Antibody Fv variants against a VOC domain-containing protein

The target is a VOC domain-containing protein from Gammaproteobacteria, possibly one domain of a longer chain. The binding site consists mostly of loops, flanked by strands and one side of a helix. All structures and binding effects described here are predicted by computation, and none has been measured.

Target sequence: MQFDHIGLVVPDLASGEAYCREVLGLTRFSVAVEDPLQKVWVQFVHDEGGLCYELVAPATEDSPVTQVLKTRRNVINHLAYRVPCLAESAARLRDQRHLPLGPSQPAIAFGGAHVQFFLSPLGHIVELIEAPTA

Starting Fv: VH: QVQLVQSGAEVKKPGASVKVSCKASGYNFKYYHINWVRQATGQGLEWMGWITPYNGKTGYAQKFQGRVTMTRNTSISTAYMELSSLRSEDTAVYYCARPPEGRGGLPLAYWGQGTTVTVSS VL: QSVLTQPPSVSAAPGQKVTISCSGSSSNVGRYFVSWYQQLPGTAPKLLIYDDDQRLSGIPDRFSGSKSGTSATLGITGLQTGDEADYYCGTADSSLGAQLVFGGGTKLTVL

The predicted pose of the binder on its target:
């Protein structure tokens, strides 16, 4: 597995960007991308050390991240990892007591690459992103 | 391999419209934005807008708002750009382009070969 | 006129190094990822660098990107005659609703 990003749930991308820029001093942002399948807006931001944050905001009222904002639980939402084969890595996570939080789905923010989310036995959310090696 | 193949050159009169096609192959067409960029002879690159093939949503540069329409037909993996009320200043090469793998957004990794549109009386 | 300023031309001898600047503002280069494109005569642009400093797969490591403040730089080492082309920077601009803008382009001549 190769680390990709930390997911941060924010009420809207404008406020999330303002925080990263004005409080954390970050200066390296992607443009916002809507993922209508996942019902979210996504924006990436990198620090000077190469750490990637994924800002995730609801695109609709029925977005899966709306409850995160309502309860304010898990706003530091997930750790994401690139894997060569999602099916193999997902099987290993299930064998290691990870609970799938849904089926794998294509993610437009990653060019249609399949992603899948798991609840870890430590209580945090893990995302797998399928990224075939060359 | 990823390919974007565009329709052939067009010659149009002022006031007409032109519709350029961009046929995609080698990837899942629905999941990548298609951007349109034009370049007049001897000039730089000018972004016109994008379309999200998944749901047909578009974003247009302010300069072209009201004159440009971007559409797609997902069943044949083809994007379209139509520019209306043509003027001589619209004479340019028109490109379609899409982002690289692994990150969506605005970097343009794959480009069509270009379609020359000439607007003359 | 572009909001991203590039020198109109640069030149260097084969084997040498050149840099091409892209000067912007806090609304563009100082906020969003910068990309760099090469355009050989009569061809479509080709992406070299994205996300400020990431080489696209297949691009030689003699091409590099960097950013400091509101200025981005494309570096080319070991210049070859085949590198003679126009080079464009591109990024988003917040005053344009985060839409893509390109620099005016830099013509590289290899003497």
């Amino acid at each position: 597995m190769q680390f990709d990003h930390i997911g941060l749930v924010v009420p809207d991308l404008a406020s999330g960007e303002a925080y990263c820029r004005e409080v954390l001093g970050l200066t390296r942002f992607s443009v916002a991308v809507e993922d209508p399948l996942q019902k979210v807006w996504v924006q990436f931001v990198h620090d000077e050390g190469g750490l990637c944050y994924e800002l995730v905001a609801p695109a609709t009222e029925d977005s899966p991240v709306t409850q995160v904002l309502k309860t304010r639980r898990n706003v530091i939402n997930h750790l994401a990892y690139r894997v060569p084969c999602l099916a193999e890595s997902a099987a290993r996570l299930r064998d290691q007591r990870h609970l799938p939080l849904g089926p794998s789905q294509p993610a437009i923010a990653f060019g249609g690459a399949h992603v899948q989310f798991f609840l870890s036995p430590l209580g945090h959310i893990v995302e797998l992103i399928e990224a075939p090696t060359a | 391999q990823v390919q974007l193949v565009q329709s052939g050159a067009e010659v149009k009169k002022p006031g007409a419209s032109v519709k350029v096609s961009c046929k995609a192959s080698g990837y899942n067409f629905k999941y990548y934005h298609i951007n349109w960029v034009r370049q007049a002879t001897g000039q730089g690159l000018e972004w016109m807008g994008w379309i999200t093939p998944y749901n047909g949503k578009t974003g247009y540069a302010q300069k072209f708002q009201g004159r440009v329409t971007m559409t797609r037909n997902t069943s044949i993996s083809t994007a379209y750009m139509e520019l209306s009320s043509l003027r001589s200043e619209d004479t340019a090469v028109y490109y379609c382009a899409r982002p690289p793998e692994g990150r969506g957004g605005l970097p343009l990794a794959y480009w069509g070969q270009g379609t020359t549109v000439t607007v003359s009386s | 006129q572009s909001v991203l300023t590039q020198p109109p031309s640069v030149s260097a001898a084969p084997g040498q190094k050149v840099t091409i600047s892209c000067s912007g503002s806090s609304s563009n280069v100082g906020r969003y990822f910068v990309s760099w494109y090469q355009q050989l005569p009569g061809t479509a642009p080709k992406l070299l660098i994205y996300d400020d400093d990431q080489r696209l797969s297949g691009i030689p490591d003699r091409f590099s990107g960097s950013k400091s403040g509101t200025s981005a730089t494309l570096g080319i080492t070991g210049l070859q005659t085949g590198d003679e082309a126009d080079y464009y920077c591109g990024t988003a601009d917040s005053s344009l609703g985060a839409q893509l803008v390109f620099g005016g382009g830099t013509k590289l001549t290899v003497l």

Numbering is sequential along each chain and follows no antibody scheme. Binder residues are marked VH or VL, and unmarked residues belong to the target. At the start, VL lies against the R28–S30 loop and helix residues E17 and R21, while VH covers V31, E34, P36 and the P106–G112 stretch. Each trial mutates the parent, the best design so far, and is compared with it.

Trial 1. VH Y32F is paired with VL Y32A. The CDR-H1 tyrosine rests on G111 and hydrogen-bonds to its backbone, and the CDR-L1 tyrosine lies against F29. The calculation strongly disfavors the pair, and the parent stays. The variant cannot be placed reliably on the target, so its contacts are unknown. Losing a whole ring beside F29 is the more drastic change, but this trial cannot separate the two mutations.

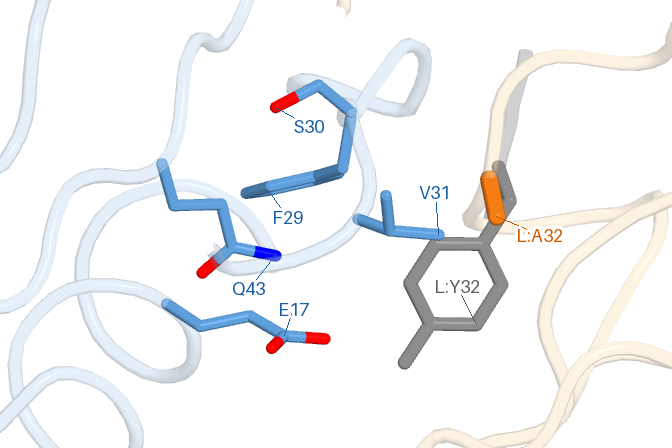
VL Y32A, with the old side chain in gray, the new one in orange and target residues including F29, S30 and V31 in blue. Each close-up shows one of several predicted models, with close polar atoms joined by dashes; only those that persist from model to model count as bonds in the text.

Trial 2. The mutations are VH R103K in CDR-H3 and VL G30Y in CDR-L1. The arginine forms a salt bridge with D4 and contacts F44, close to the like charge of R82, while the glycine only grazes R21 and T27. The calculation shows no clear preference, and neither is kept. The lysine merely brushes A109–G111, the tyrosine meets T27, and VL R31 adds a backbone hydrogen bond with R21. Gains and losses may cancel.

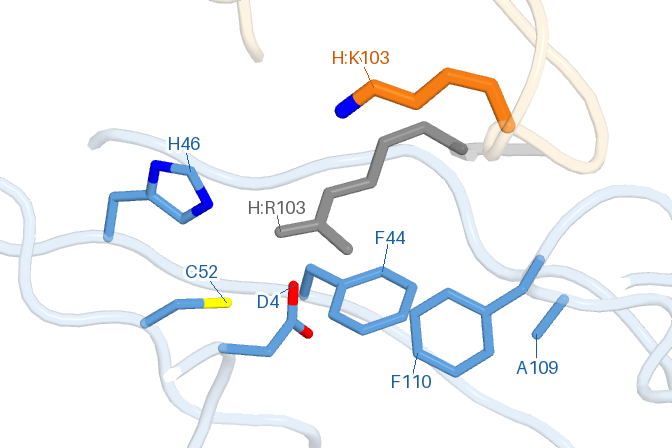
VH R103K with target residues D4, F44, A109 and F110.

Trial 3. VL R31M and VL D52P replace two charged residues. VL R31 forms a salt bridge with E17 and lies against R21, and VL D52, in CDR-L2, pairs with R28. This variant is disfavored and set aside. Methionine touches E17 and keeps the backbone hydrogen bond to F29, but proline hardly reaches R28. Losing both salt bridges probably outweighs new hydrogen bonds from VH G102 to G111 and from VL K67 to T27.

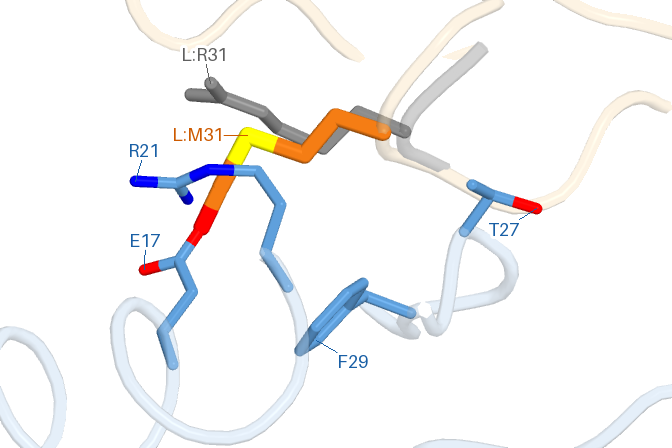
VL R31M with target residues E17, R21, T27 and F29.

Trial 4. VH T52L changes a CDR-H2 threonine that has no steady contact with the target. The calculation favors it, and it enters the parent. Leucine settles against P36 and I108, and VH Y31 now also reaches I108. The longer, nonpolar side chain likely helps by spanning hydrophobic residues from two target loops.

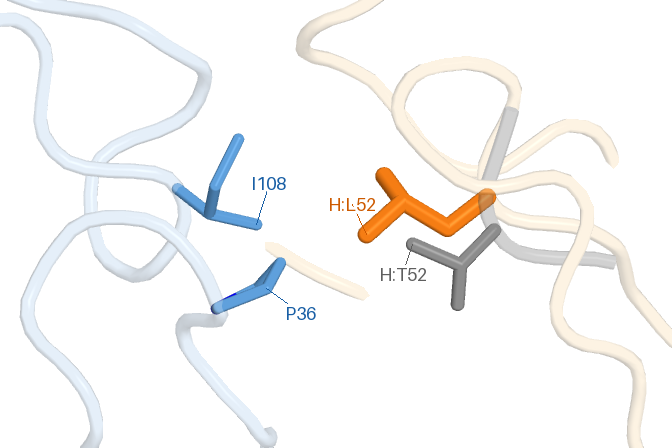
VH T52L with target residues P36 and I108.

Trial 5. VL D52Y puts an aromatic ring in place of the aspartate that pairs with R28. The mutation is disfavored, so aspartate stays. Tyrosine lies along R28 and hydrogen-bonds to it, and VL K67 gains a hydrogen bond to the T27 backbone. These contacts apparently cannot replace a negative charge next to the arginine.

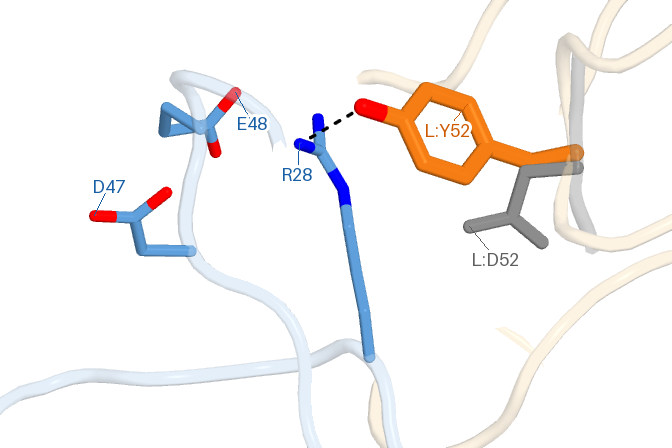
VL D52Y with target residues R28, D47 and E48.

Trial 6. VH R103K is now made alone, in a parent whose arginine only skims A109, F110 and G111. Lysine is favored by the calculation and carried forward. It skims the same residues, so the contacts do not explain the gain. Trial 2 had both a different parent and a second mutation, and either could account for its different outcome.

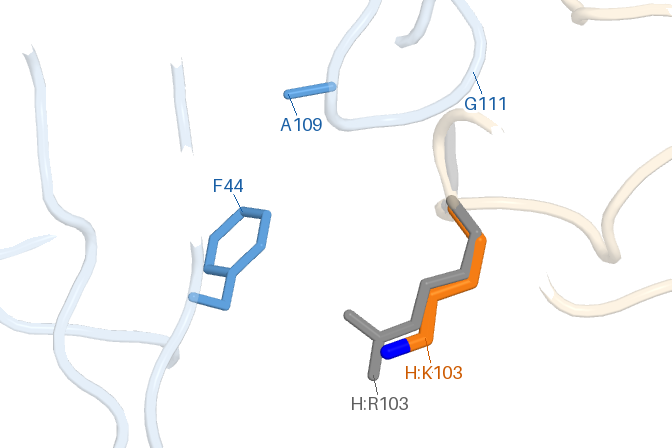
VH R103K with target residues F44, A109 and G111.

Trial 7. VH Y31N comes with VL Y32F. The first tyrosine, in CDR-H1, spreads over L37, P106, I108 and G112, and the second touches F29 and S30. The calculation disfavors the combination, leaving the parent unchanged. Phenylalanine keeps its contacts, whereas asparagine loses L37 and P106. VH Y54 also leaves L37, although VH N55 picks up P36. Reduced cover of this hydrophobic patch is the likelier cause, but neither mutation is isolated.

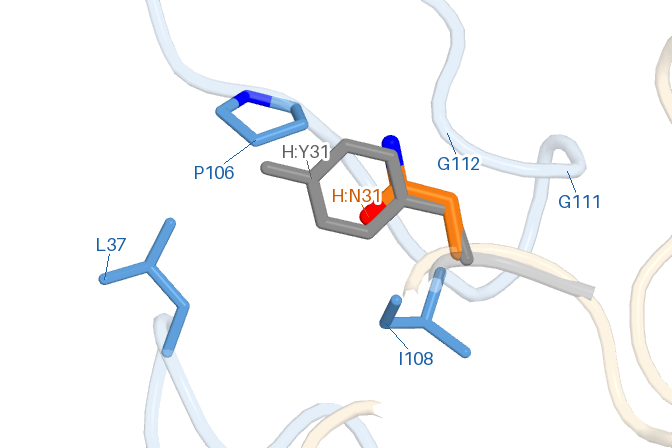
VH Y31N with target residues L37, P106, I108 and G112.

Trial 8. VL F33L alters the CDR-L1 residue that nestles among R28, F29, S30 and H46 and shares a backbone hydrogen bond with F29. It is neither favored nor disfavored, and the parent keeps phenylalanine. Leucine reproduces all these contacts, which suggests that this spot does not require an aromatic ring.

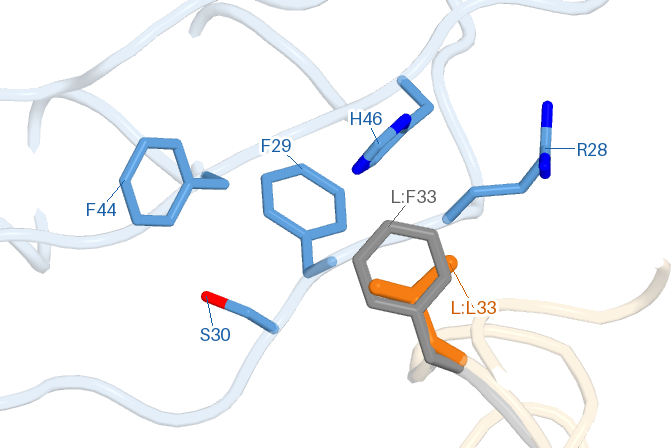
VL F33L with target residues R28, F29, S30 and H46.

Trial 9. VH G102A adds a methyl group to a CDR-H3 glycine in faint contact with A109–G111. Alanine is disfavored and dropped. It makes a backbone hydrogen bond with F110, while V31 loses its contact with VH W50 and gains one with VL Y32. The interface may shift at a cost that so small a side chain cannot repay.

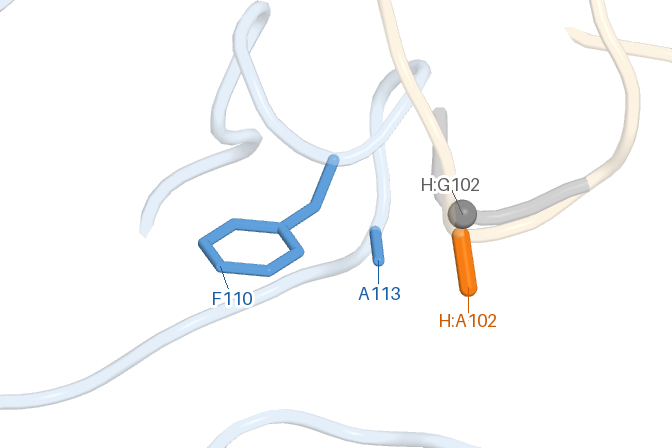
VH G102A with target residues F110 and A113.

Trial 10. VH Y32F, on its own, removes the hydroxyl from the tyrosine that hydrogen-bonds to the G111 backbone. The calculation is essentially indifferent, and tyrosine stays. The ring still rests on G111, so the lost hydrogen bond seems dispensable. This points to VL Y32A as the main problem in trial 1, although the parent has since changed.

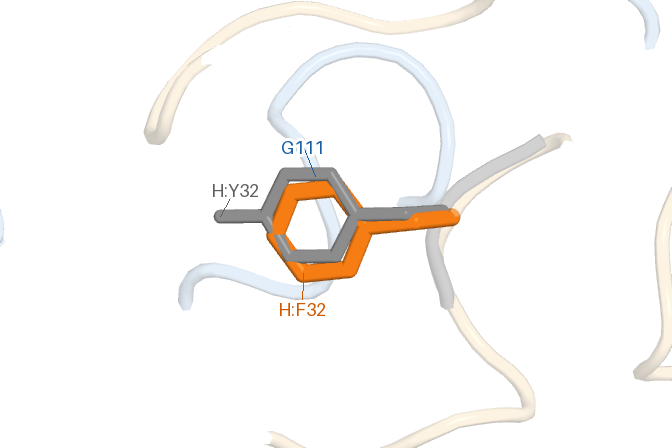
VH Y32F with target residue G111.

Trial 11. VH G102R places a long, charged side chain at the glycine bordering A109–G111. The variant comes out about level with the parent and is not adopted. Arginine reaches F110, A113 and A131. That added contact may just offset the cost of giving up glycine.

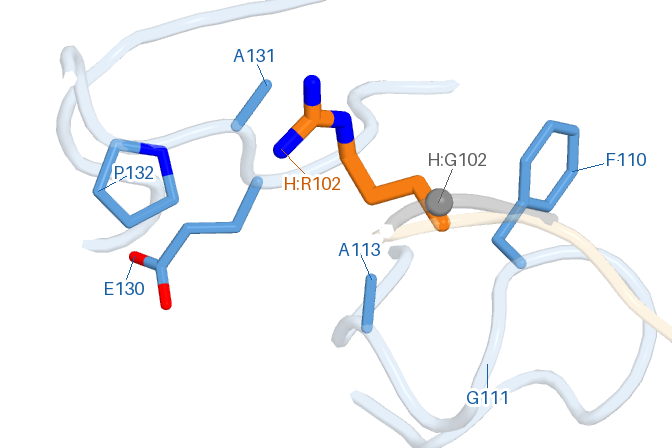
VH G102R with target residues F110, A113, E130 and A131.

Trial 12. VH K57R exchanges the CDR-H2 lysine that forms a salt bridge with E34. The calculation favors neither residue, so lysine remains. Arginine makes the same bridge, and either positive side chain appears to serve.

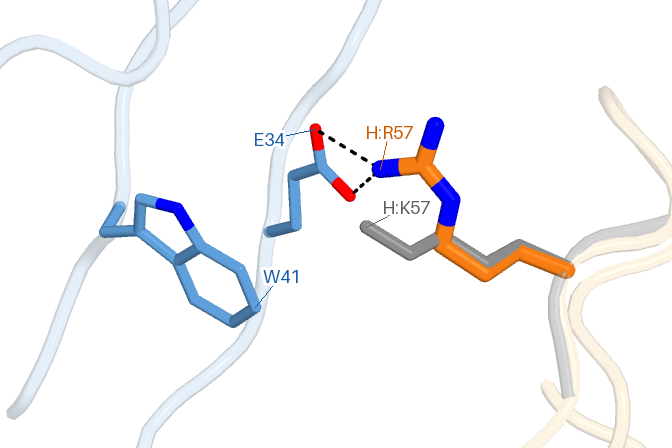
VH K57R with target residues E34 and W41.

Trial 13. VH G102F is combined with VL F33L. The glycine lies at the fringe of A109–G111, and VL F33 contacts R28–S30 and H46. The pair is favored, and both mutations join the parent. VH F102 presses against A113, A131 and P132, while VL L33 preserves the old contacts. Because VL F33L alone is neutral in trial 8, the gain probably comes from the new ring covering this nonpolar patch.

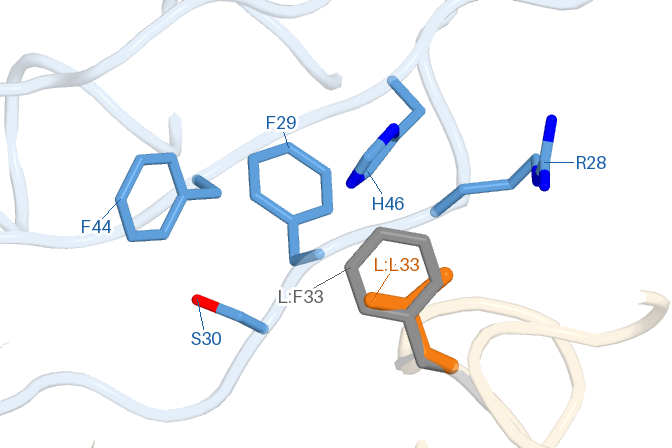
VL F33L with target residues R28, F29, S30 and H46.

Trial 14. VH K103R accompanies VL R31S. The lysine lightly touches A109–G111, and VL R31 pairs with E17 while lying close to the positive R21. The calculation finds little difference, and the parent stands. VH R103 makes only glancing contact. Serine hydrogen-bonds to R21 and keeps the backbone bond to F29, and VL Y32 gains a hydrogen bond to E17. These bonds, with less repulsion from R21, may compensate for the missing salt bridge.

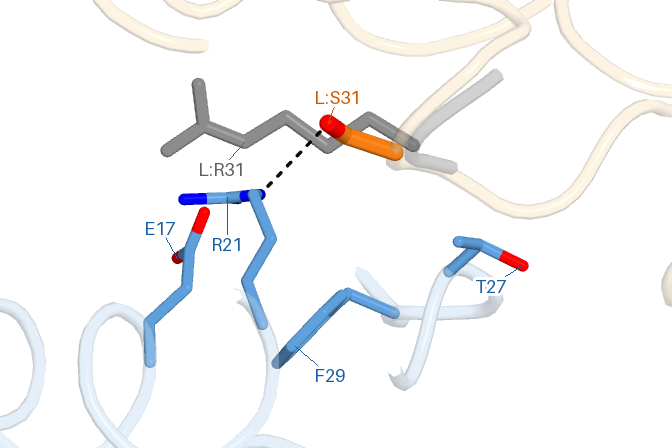
VL R31S with target residues E17, R21 and F29.

Trial 15. VH K103V and VL R31K vary the same residues, the lysine near A109–G111 and the arginine against E17 and R21. Together they are disfavored, and neither is retained. Valine only grazes A109. VL K31 keeps the E17 bridge and the F29 backbone bond but leaves R21. VH W50 loses V31, while VL Y32 gains S30 and V31. A similar exchange at V31 occurs in trial 9 and may contribute, though the responsible mutation is unclear.

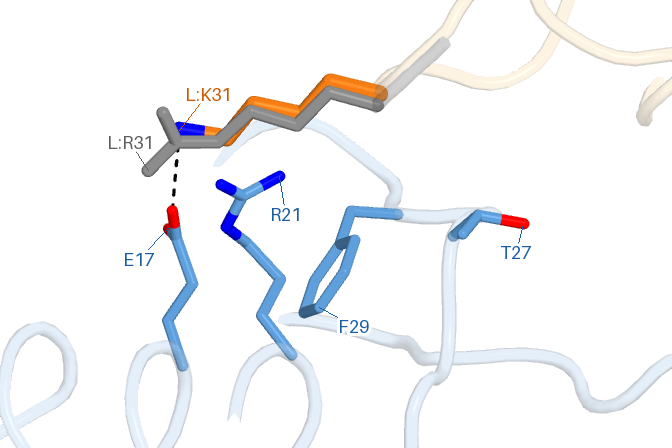
VL R31K with target residues E17, R21 and F29.

Trial 16. VH G104S changes the CDR-H3 glycine that shares a backbone hydrogen bond with A109. Serine is neither favored nor disfavored, and glycine is kept. The new residue touches V33 and A109 and hydrogen-bonds to the I108 backbone in place of the old bond, apparently an even trade.

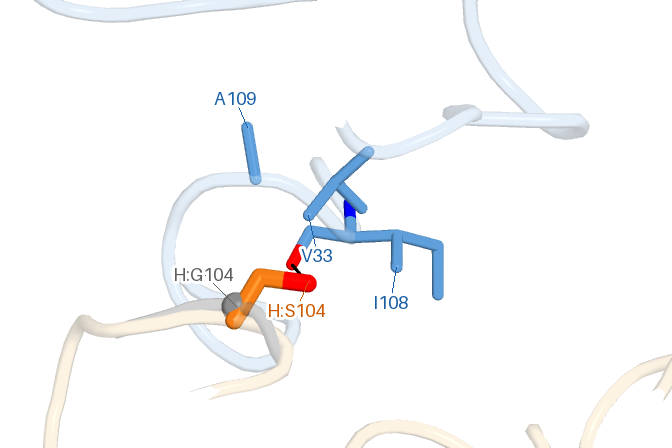
VH G104S with target residues V33, I108 and A109.

The best design of the series is the variant from trial 13, carrying VH T52L, VH G102F, VH R103K and VL F33L. The calculation strongly favors it over the start and models its interface with confidence.

Final Fv: VH: QVQLVQSGAEVKKPGASVKVSCKASGYNFKYYHINWVRQATGQGLEWMGWILPYNGKTGYAQKFQGRVTMTRNTSISTAYMELSSLRSEDTAVYYCARPPEFKGGLPLAYWGQGTTVTVSS VL: QSVLTQPPSVSAAPGQKVTISCSGSSSNVGRYLVSWYQQLPGTAPKLLIYDDDQRLSGIPDRFSGSKSGTSATLGITGLQTGDEADYYCGTADSSLGAQLVFGGGTKLTVL

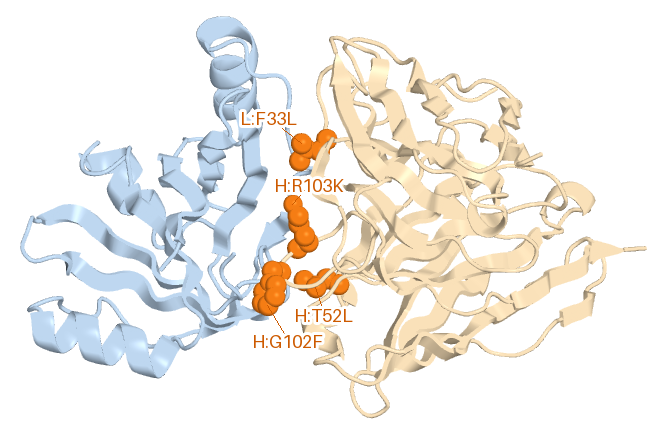
The whole final complex, with the target in pale blue, the binder in pale orange and side chains that differ from the start as orange spheres.

Against this target, the predictions favor nonpolar cover from VH: leucine at VH 52 for P36 and I108, phenylalanine at VH 102 for A113, A131 and P132, and probably a large ring at VH 31 for L37 and P106. Along the R28–S30 loop, they favor aspartate at VL 52 and apparently an aromatic residue at VL 32, and they accept either leucine or phenylalanine at VL 33. Lysine or arginine at VH 57 suits E34. Arginine at VL 31 pairs with E17, though hydrogen bonds may substitute, and lysine at VH 103 is favored when tested alone, for no evident structural reason.

The predictions argue against removing the negative charge facing R28 and against alanine at VH 102. Less certainly, they also argue against trimming the rings at VH 31 and VL 32, and against changes that draw VH W50 away from V31.